# Tuning an antibody Fv against a Rhodospirillales helix-turn-helix protein

The target, a helix-turn-helix protein from Rhodospirillales: MAYKKKPNPQPIQAAEPISRLLTPEEAGQLMGVAAQTLAHWRNRGCGPRYLTLTARCIRYDEAVLRAWLDSRIRASTAENEE

The starting Fv: VH: QVQLVQSGAEVKKPGSSVKVSCKASGGTSGVPLWSWVRQAPGQGLEWMGWIIPTLRKTNYAQKFQGRVIITADESSNTAYMELNSLKSEDTAVYYCAKDNYQLFLDEGKVKVRQVLIWGQGTMVTVSS VL: DIVLTQTPLSLPVSLGDQASISCRSSQSLLDSNGNNNLHWYLQKPGQSPKLLIYKASNRASGVPDRFSGSGSGTDFTLKISRVEAEDLGVYFCSQTDGSLRWTFGAGTKLELK

In silico complex, binder last:
């Protein structure tokens, strides 16, 4: 079953730049996680939003991904020290 | 273990500039945040700014805005701090510190943990 | 700007003493997630700072249990139950705000009488 963001049919807002679509491998490199970890999160219904372009083609919008990552960092400033 | 190694001590004249490097050895996953903190002799710690290279973001303390430039080279795992228009009161030890933000799943939510490490410090002396 | 005020600035002790260091913030450090974003560092002579306590009360990895942190909002305390020689140095409290900007207290020098 494909997991994807359902588009909301609303007008495009002019403040958002066009963003590159990343493969799971590229998204993982940006976030410091393995692509397999992102797949696990998609199956669990958590993690950053993604697009299903075809049944087997998953992509992450770079601007959305960066904003999501920024929000995670700001929300948890010292959860734990290893 | 990850270590931060900073460039060597420098002696500078007033009005000049200094650029200190900070290289992380060893591999770490996660999203790096590089901070620069200085300490004048016998004084406390003073935050200068940070960079998050993967988010293309910097933030500078107001005191240093316009004089400090913080950059990073992700391919060499190195951050840099450049301080311009040096004055005698800029004489200090300059530290880099690196947070490595690691994402993990806990109770159905993606959370972040930090691993903070400090460099050994770089003495910068500004004298005529 | 957030100001952190540490007291005392100098704390002479004998080995085995209990020590207590205070940090007061000009603004509440309790964030919307319920975390107190106040941290404690130890800087030994000639060394870089080392994290001791994060988020007011959590010991960093490898920190002995004789160190404890407490407090919430604006008033925070670091306690050392039995001071050892390796504990001597300067203790700093610090905070990180919602823009990840740092502020440091002036420091408390823990030293032998």
């Amino acid at each position: 079953m494909a997991y994807k963001k359902k588009p909301n049919p609303q007008p495009i807002q002019a403040a958002e730049p066009i963003s590159r679509l990343l493969t799971p491998e590229e998204a993982g490199q940006l976030m410091g996680v393995a692509a397999q970890t992102l797949a696990h999160w998609r199956n669990r219904g958590c993690g950053p939003r993604y697009l299903t372009l075809t049944a087997r083609c998953i992509r992450y919008d770079e601007a959305v991904l960066r904003a999501w990552l920024d929000s995670r960092i700001r929300a948890s400033t010292a959860e734990n020290e290893e | 273990q990850v270590q931060l190694v900073q460039s060597g001590a420098e002696v500078k004249k007033p009005g000049s500039s200094v650029k200190v490097s900070c290289k992380a050895s060893g591999g770490t996953s996660g999203v790096p945040l590089w901070s620069w903190v200085r300490q004048a002799p016998g004084q406390g710690l003073e935050w200068m700014g940070w960079i998050i290279p993967t988010l293309r973001k910097t933030n500078y303390a107001q005191k240093f805005q316009g004089r400090v430039i913080i950059t990073a080279d992700e391919s060499s795992n190195t951050a840099y701090m450049e301080l311009n228009s040096l004055k005698s009161e800029d004489t200090a030890v300059y530290y880099c510190a690196k947070d490595n933000y690691q994402l993990f799943l806990d109770e159905g939510k993606v959370k972040v943990r930090q691993v903070l490490i400090w460099g050994q410090g770089t003495m910068v002396t500004v004298s005529s | 700007d957030i100001v952190l005020t540490q007291t005392p600035l100098s704390l002479p002790v004998s080995l085995g003493d209990q020590a207590s260091i205070s940090c007061r913030s000009s603004q509440s450090l309790l964030d919307s997630n319920g975390n107190n974003n106040l941290h404690w560092y130890l800087q030994k002579p000639g060394q870089s700072p080392k994290l001791l306590i994060y988020k007011a009360s959590n010991r960093a990895s490898g920190v002995p249990d004789r160190f404890s942190g407490s407090g919430s909002g604006t008033d925070f305390t670091l306690k050392i139950s039995r001071v050892e020689a390796e504990d001597l140095g300067v203790y700093f409290c610090s905070q990180t705000d919602g823009s990840l900007r740092w502020t440091f207290g002036a420091g408390t020098k823990l030293e032998l009488k």

The site combines a hydrophobic helical face (Met31, Trp41, Trp68, Leu69, Ile73), charged neighbours (Arg44, Glu62, Arg66, Asp70, Arg72, Arg74) and a tail from Ser76 to Glu82. Numbering is sequential along each chain. Binder residues are marked VH or VL; all others are the target's.

All structures and binding effects here are predicted from modelled interfaces, not measured. Each step modifies the incumbent, the best design so far, and its substitutions carry forward only if they beat it.

## CDR-H3 and its neighbours

Step 1 puts lysine in place of VH Val110, which packs on Trp41 and Trp68, and isoleucine in place of VL Tyr54, a framework residue against Ala78 and Asn80. My guess from the modelling is that this greatly weakens binding. No reliable pose emerges; a charge between two tryptophans may be costly.

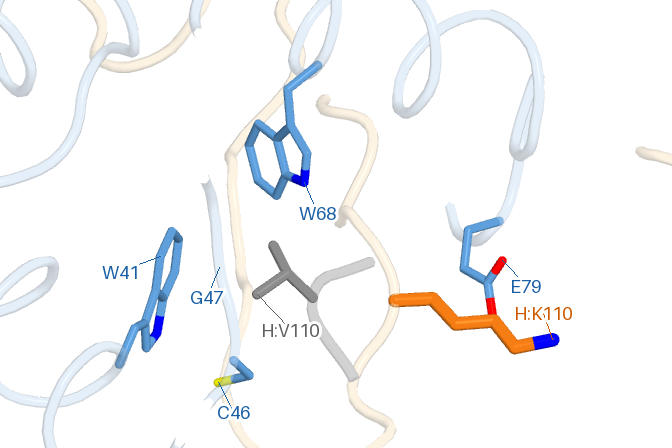
Lysine in place of VH Val110, overlaid on the earlier pose near Trp41 and Trp68, with the old side chain gray, the new orange and the target blue. In every panel, a dashed line is a polar contact in that particular model; the text counts only contacts that most of the models share.

Step 2 tries tyrosine in place of both VH Leu103, which contacts Met31, Val33, Trp41, Leu69 and Arg72, and VH Gln114, which touches Ala78 and shares a backbone hydrogen bond with Asn80. The pair yields a much looser predicted binder. The pose is uncertain, but a ring could crowd that enclosed leucine site.

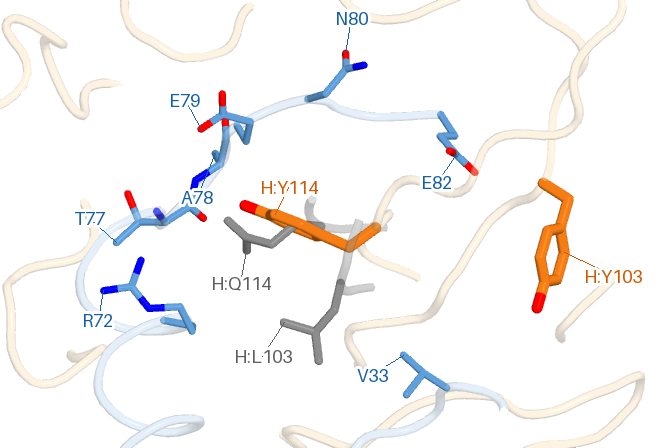
Tyrosines in place of VH Leu103 and VH Gln114, overlaid on the earlier pose near Val33, Arg72 and Ala78.

Step 3 uses threonine in place of VH Gly30 (grazing Met31 and Gly32), lysine in place of VH Tyr101 (on Ile73) and isoleucine in place of VH Val112 (on Arg72 and Ser76). Swapping these in is expected to leave a weaker binder. The complex cannot be placed reliably; lysine may be a poor cover for Ile73.

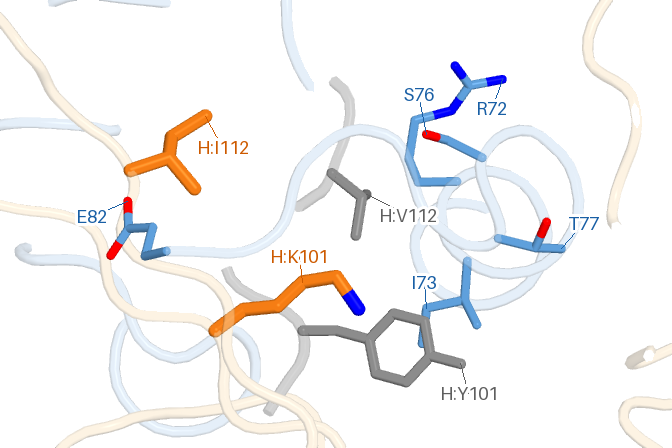
Isoleucine in place of VH Val112 and lysine in place of VH Tyr101, overlaid on the earlier pose near Arg72 and Ile73.

Step 4 puts arginine in place of VH Gly108, which brushes Arg44 and Cys46, and isoleucine in place of VH Arg113, which has no steady contact. I read the prediction as weaker binding. With no dependable pose, repulsion from Arg44 is only a possibility.

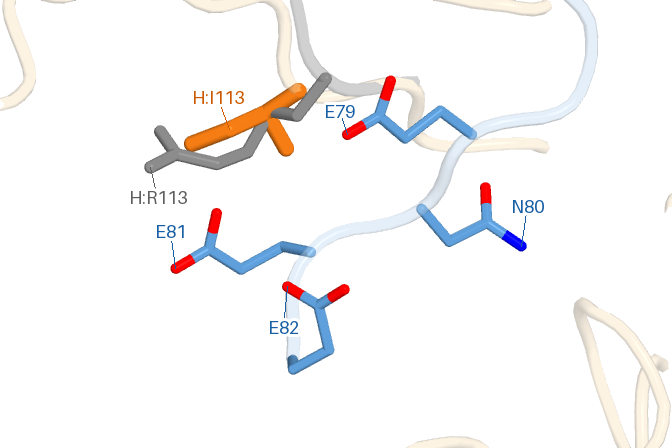
Isoleucine in place of VH Arg113, near Glu79, Glu81 and Glu82.

Step 5 brings threonine in place of VH Ser29 (just reaching Gly32), phenylalanine in place of VH Leu55 (on Arg66, Leu69 and Asp70) and arginine in place of VH Val110. Together they yield a far looser computed binder. The pose is unresolved, though a charge beside the tryptophans is again a suspect.

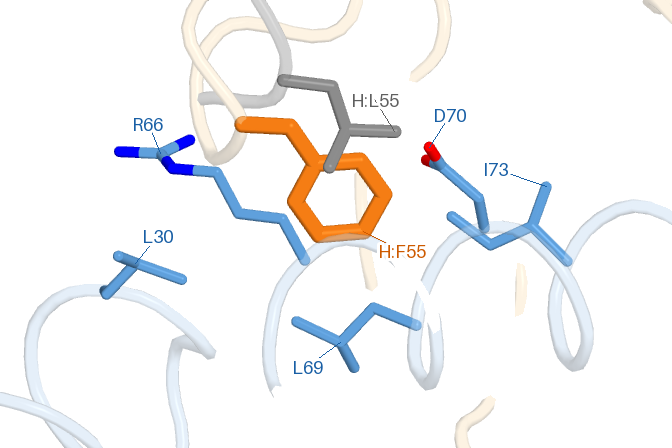
Phenylalanine in place of VH Leu55, near Arg66, Leu69 and Asp70.

Step 6 tries glycine in place of VH Gln114, the partner of Ala78 and Asn80, and proline in place of VH Val115, which has no regular partner. The swap leaves a weaker predicted binder, without a trustworthy pose. Flexible glycine beside rigid proline could reshape the base of CDR-H3.

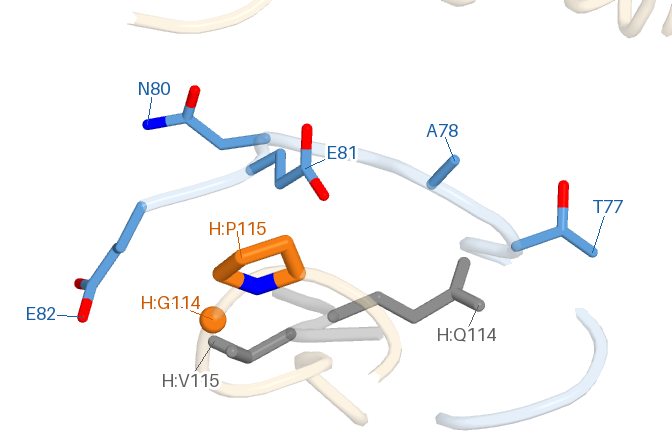
Glycine in place of VH Gln114 and proline in place of VH Val115, overlaid on the earlier pose near Ala78 and Asn80.

Step 7 has serine in place of VH Leu103 on the hydrophobic face, phenylalanine in place of VL Ser61 (skimming Glu82) and histidine in place of VL Gly98 (backbone hydrogen bond to Arg74). My guess from the models is that binding weakens sharply. No pose is convincing. Serine may underfill a site that tyrosine might overfill.

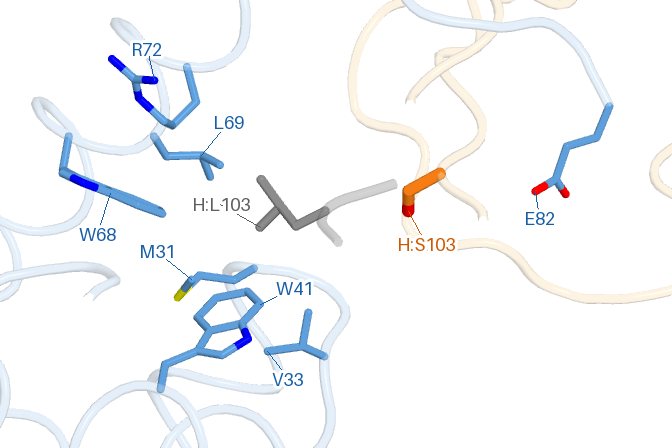
Serine in place of VH Leu103, overlaid on the earlier pose near Met31, Val33 and Trp41.

Step 8 puts tyrosine in place of VH Ser29 by Gly32, leucine in place of VH Val110 on the tryptophans, and serine in place of VL Tyr54 on the tail. The set yields a looser predicted binder. The geometry is too uncertain to say why.

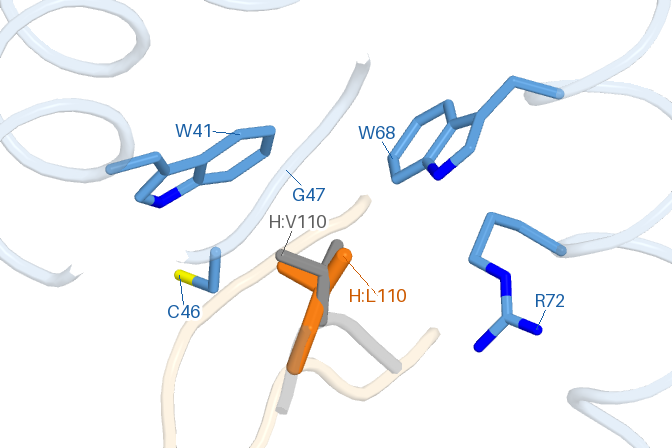
Leucine in place of VH Val110, near Trp41 and Trp68.

## The helical face and its rim

Step 9 uses isoleucine in place of VH Val31 (on Met31, Leu69 and Ile73), glutamate in place of VH Leu105 (on Trp41 and Cys46) and aspartate in place of VL Ser99 (grazing Arg74). Swapping these in leaves a stronger predicted binder, the new incumbent.

VH Glu105 keeps Trp41 and forms a salt bridge with Arg44, while VL Asp99 forms one with Arg74. VH Ile31 retains Leu69 and Ile73. New packing joins VH Thr54 to Leu30, VH Leu103 to Trp68 and VH Val110 to Cys46. Pairing acids with the rim's arginines plausibly helps, though no substitution is tested alone.

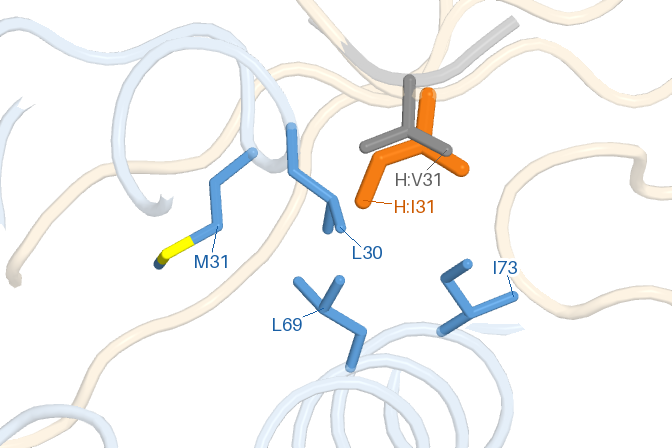
Isoleucine in place of VH Val31, near Met31, Leu69 and Ile73.

Step 10 changes three lightly engaged residues: tyrosine in place of VH Phe104 (by Trp41), methionine in place of VH Arg113 (by Glu79 and Glu82) and threonine in place of VL Ser61 (by Glu81). I take the prediction to mean weaker binding. The tyrosine still brushes Trp41, the other two lose touch, and VH Gln114 lets go of Ala78. Removing a positive charge may loosen the acidic tail.

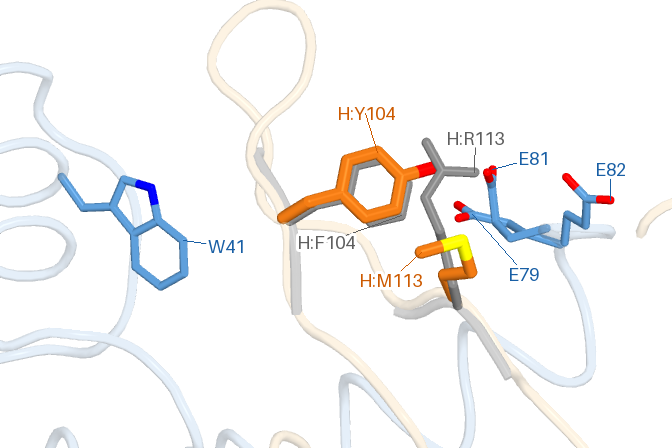
Methionine in place of VH Arg113 and tyrosine in place of VH Phe104, near Trp41, Glu79 and Glu82.

Step 11 tries phenylalanine in place of VH Glu105 (on Trp41, paired with Arg44), leucine in place of VH Val110 (on Trp41, Cys46 and Trp68) and proline in place of VL Gly98 (bonded to Arg74). These yield a looser modelled binder with no settled pose. Phenylalanine cannot keep the salt bridge, which may contribute.

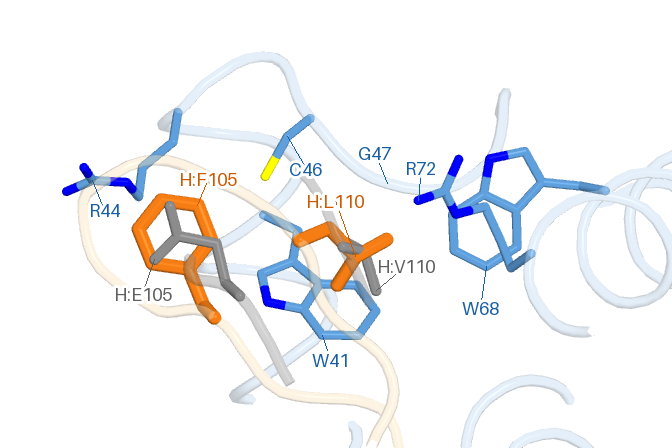
Leucine in place of VH Val110 and phenylalanine in place of VH Glu105, near Trp41, Arg44 and Trp68.

Step 12 puts lysine in place of VH Val115, which skims Glu81, and histidine in place of VL Leu100, which packs on Thr77. The swap is expected to leave a stronger binder, and both carry forward. The lysine lightly touches Glu81 and Glu82, and the histidine packs on Ile73. Hydrogen bonds appear from the VH Val110 backbone to Arg72 and from VL Lys55 to the Ala78 backbone. Positive charge may help settle the tail.

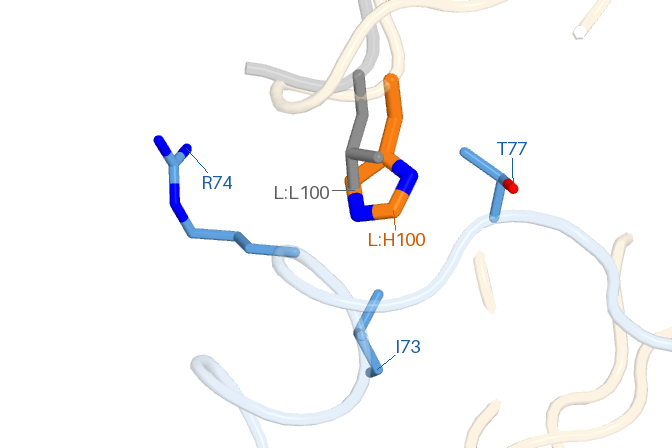
Histidine in place of VL Leu100, near Ile73, Arg74 and Thr77.

Step 13 brings tyrosine in place of VH Thr54 (on Leu30, backbone bonded to Arg66), asparagine in place of VH Val112 (on Arg72) and valine in place of VL His100 (on Ile73). My guess from the computation is that binding weakens greatly. No credible pose remains; tyrosine may be too bulky beside Leu30.

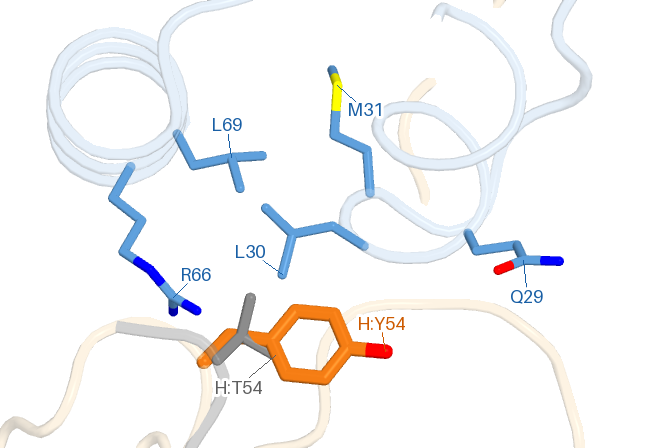
Tyrosine in place of VH Thr54, near Leu30 and Arg66.

Step 14 uses isoleucine in place of VH Gly30 by Met31 and Gly32, and leucine in place of both VH Tyr101 on Ile73 and VH Val110 on Trp41, Cys46 and Trp68. This yields a far looser predicted binder. The isoleucine finds no steady partner. Both leucines keep their packing, but the backbone bond to Arg72 disappears, VH Val112 leaves Arg72, and VH Leu103 loses Met31 and Val33. CDR-H3 seems less well seated.

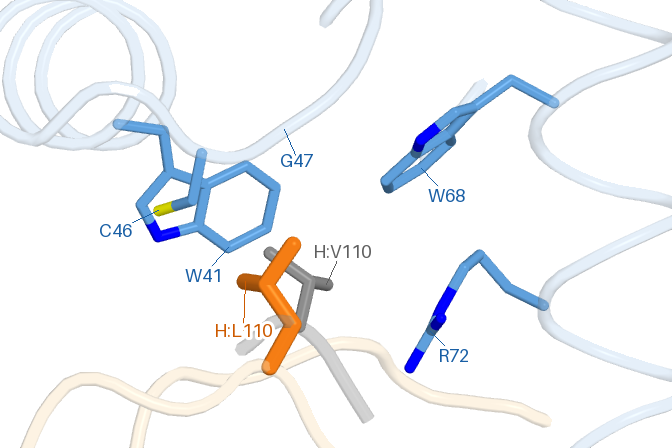
Leucine in place of VH Val110, near Trp41, Trp68 and Arg72.

Step 15 has leucine in place of VH Glu105 (on Trp41, paired with Arg44) and isoleucine in place of both VH Val110 (on the tryptophans) and VH Val112 (on Arg72). Swapping them in leaves a much weaker predicted binder. VH Ile110 keeps its contacts, VH Ile112 shifts to Ile73 and VL Tyr54 gains Glu82. However, the Arg44 salt bridge goes, and VH Leu103 loses Met31, Val33 and Arg72. Extra bulk may again unseat the loop.

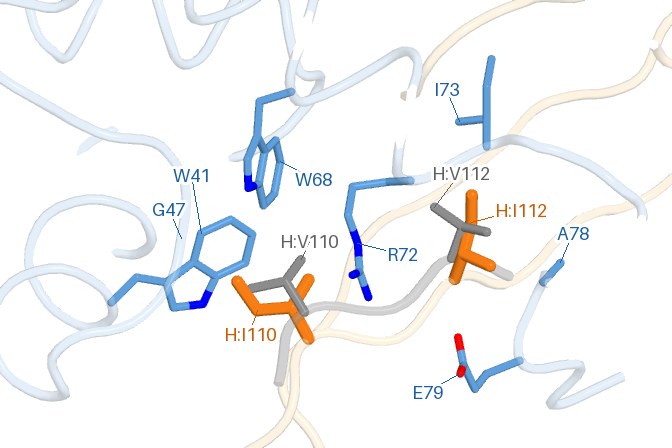
Isoleucines in place of VH Val110 and VH Val112, near Trp41, Trp68 and Ile73.

## Around Ile73, Arg74 and the tail

Step 16 tries tyrosine in place of VH Lys111 (brushing Glu79), glycine in place of VL Asn37 (no steady contact) and arginine in place of VL Gly98 (now grazing Arg74). I read the models as predicting weaker binding. The tyrosine and glycine make no lasting contact, the arginine grazes Arg74, and VH Leu103 picks up Trp41. The contacts explain little, though both charge changes look unfavorable.

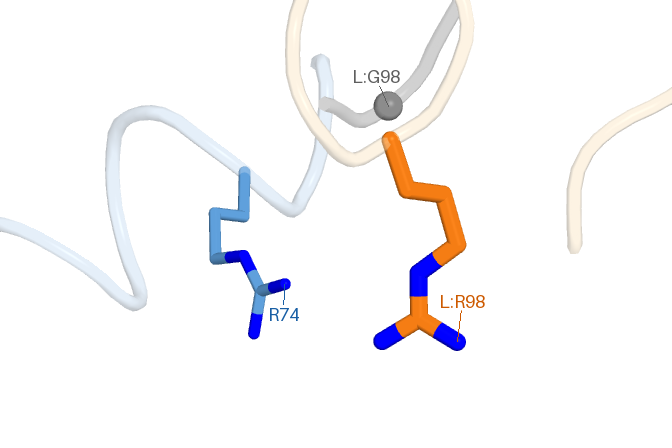
Arginine in place of VL Gly98, near Arg74.

Step 17 puts tyrosine in place of VH Gly30 (by Met31 and Gly32), serine in place of VH Tyr101 (on Ile73) and isoleucine in place of VH Phe104 (skimming Trp41, Glu79 and Asn80). The trio yields a much looser computed binder.

The pose shifts. VH Tyr30 packs on Trp41, Gly47, Trp68 and Arg72 and bonds to the Gly47 backbone, VH Ile104 reaches Glu81, and VH Ile31 gains Met31. Meanwhile the serine loses Ile73, VH Leu103 loses Trp68, and VH Val110 loses its bond to Arg72. The new contacts apparently cannot repay that displacement.

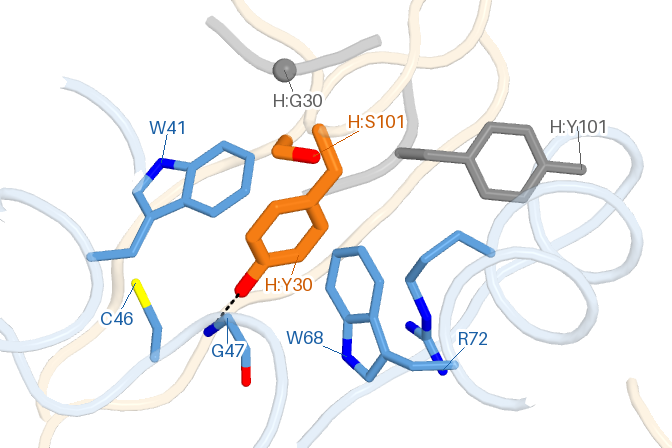
Tyrosine in place of VH Gly30 and serine in place of VH Tyr101, with the old binder overlaid on the new pose near Trp41, Gly47 and Trp68.

Step 18 uses threonine in place of VH Asp99 (no steady contact), arginine in place of VH Gln114 (on Ala78) and leucine in place of VL His100 (on Ile73), restoring the original residue there. The swap leaves a stronger predicted binder, and all three stay. VH Arg114 hydrogen bonds to Ser76, the threonine has no steady partner, and the leucine only brushes Ile73. The new bond and a more positive CDR-H3 near the acidic tail may both help.

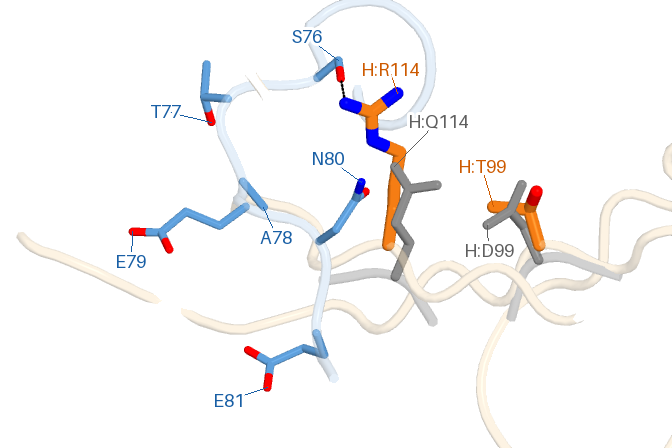
Arginine in place of VH Gln114 and threonine in place of VH Asp99, near Ser76, Ala78 and Glu79.

## The whole interface

The best design overall comes from step 18: VH: QVQLVQSGAEVKKPGSSVKVSCKASGGTSGIPLWSWVRQAPGQGLEWMGWIIPTLRKTNYAQKFQGRVIITADESSNTAYMELNSLKSEDTAVYYCAKTNYQLFEDEGKVKVRRKLIWGQGTMVTVSS VL: DIVLTQTPLSLPVSLGDQASISCRSSQSLLDSNGNNNLHWYLQKPGQSPKLLIYKASNRASGVPDRFSGSGSGTDFTLKISRVEAEDLGVYFCSQTDGDLRWTFGAGTKLELK

It carries VH Ile31, VH Thr99, VH Glu105, VH Arg114, VH Lys115 and VL Asp99. It is predicted to bind far better than the start, with a confidently modelled interface.

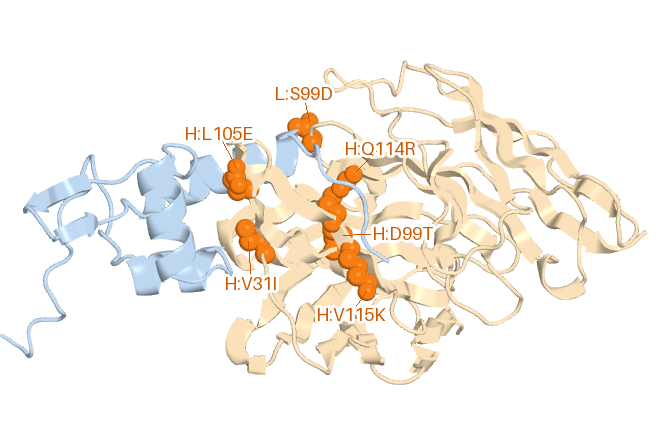
The final complex, target pale blue and binder pale orange, with side chains that differ from the start as orange spheres.

On the hydrophobic face, the predictions favor closely fitted side chains: VH Ile31 and VH Tyr101 on Ile73, VH Leu55 on Leu69, VH Leu103 among Met31, Val33 and Trp68, VH Val110 on the tryptophans and VH Val112 on Arg72. Small VH Thr54 packs on Leu30.

Around it, they favor complementary charges: VH Glu105 for Arg44, VL Asp99 for Arg74, and the unchanged VH Arg56 and VH Lys57 for Glu62 and Asp70. The tail appears to suit basic residues and hydrogen bonds, such as VH Arg114 to Ser76 and VL Lys55 to Ala78.

They disfavor bulk or charge at VH position 110, replacing VH Leu103 or VH Tyr101, enlarging VH Gly30 or VL Gly98, and giving up the Arg44 salt bridge. Since every step combines substitutions, these preferences are inferences from groups of changes.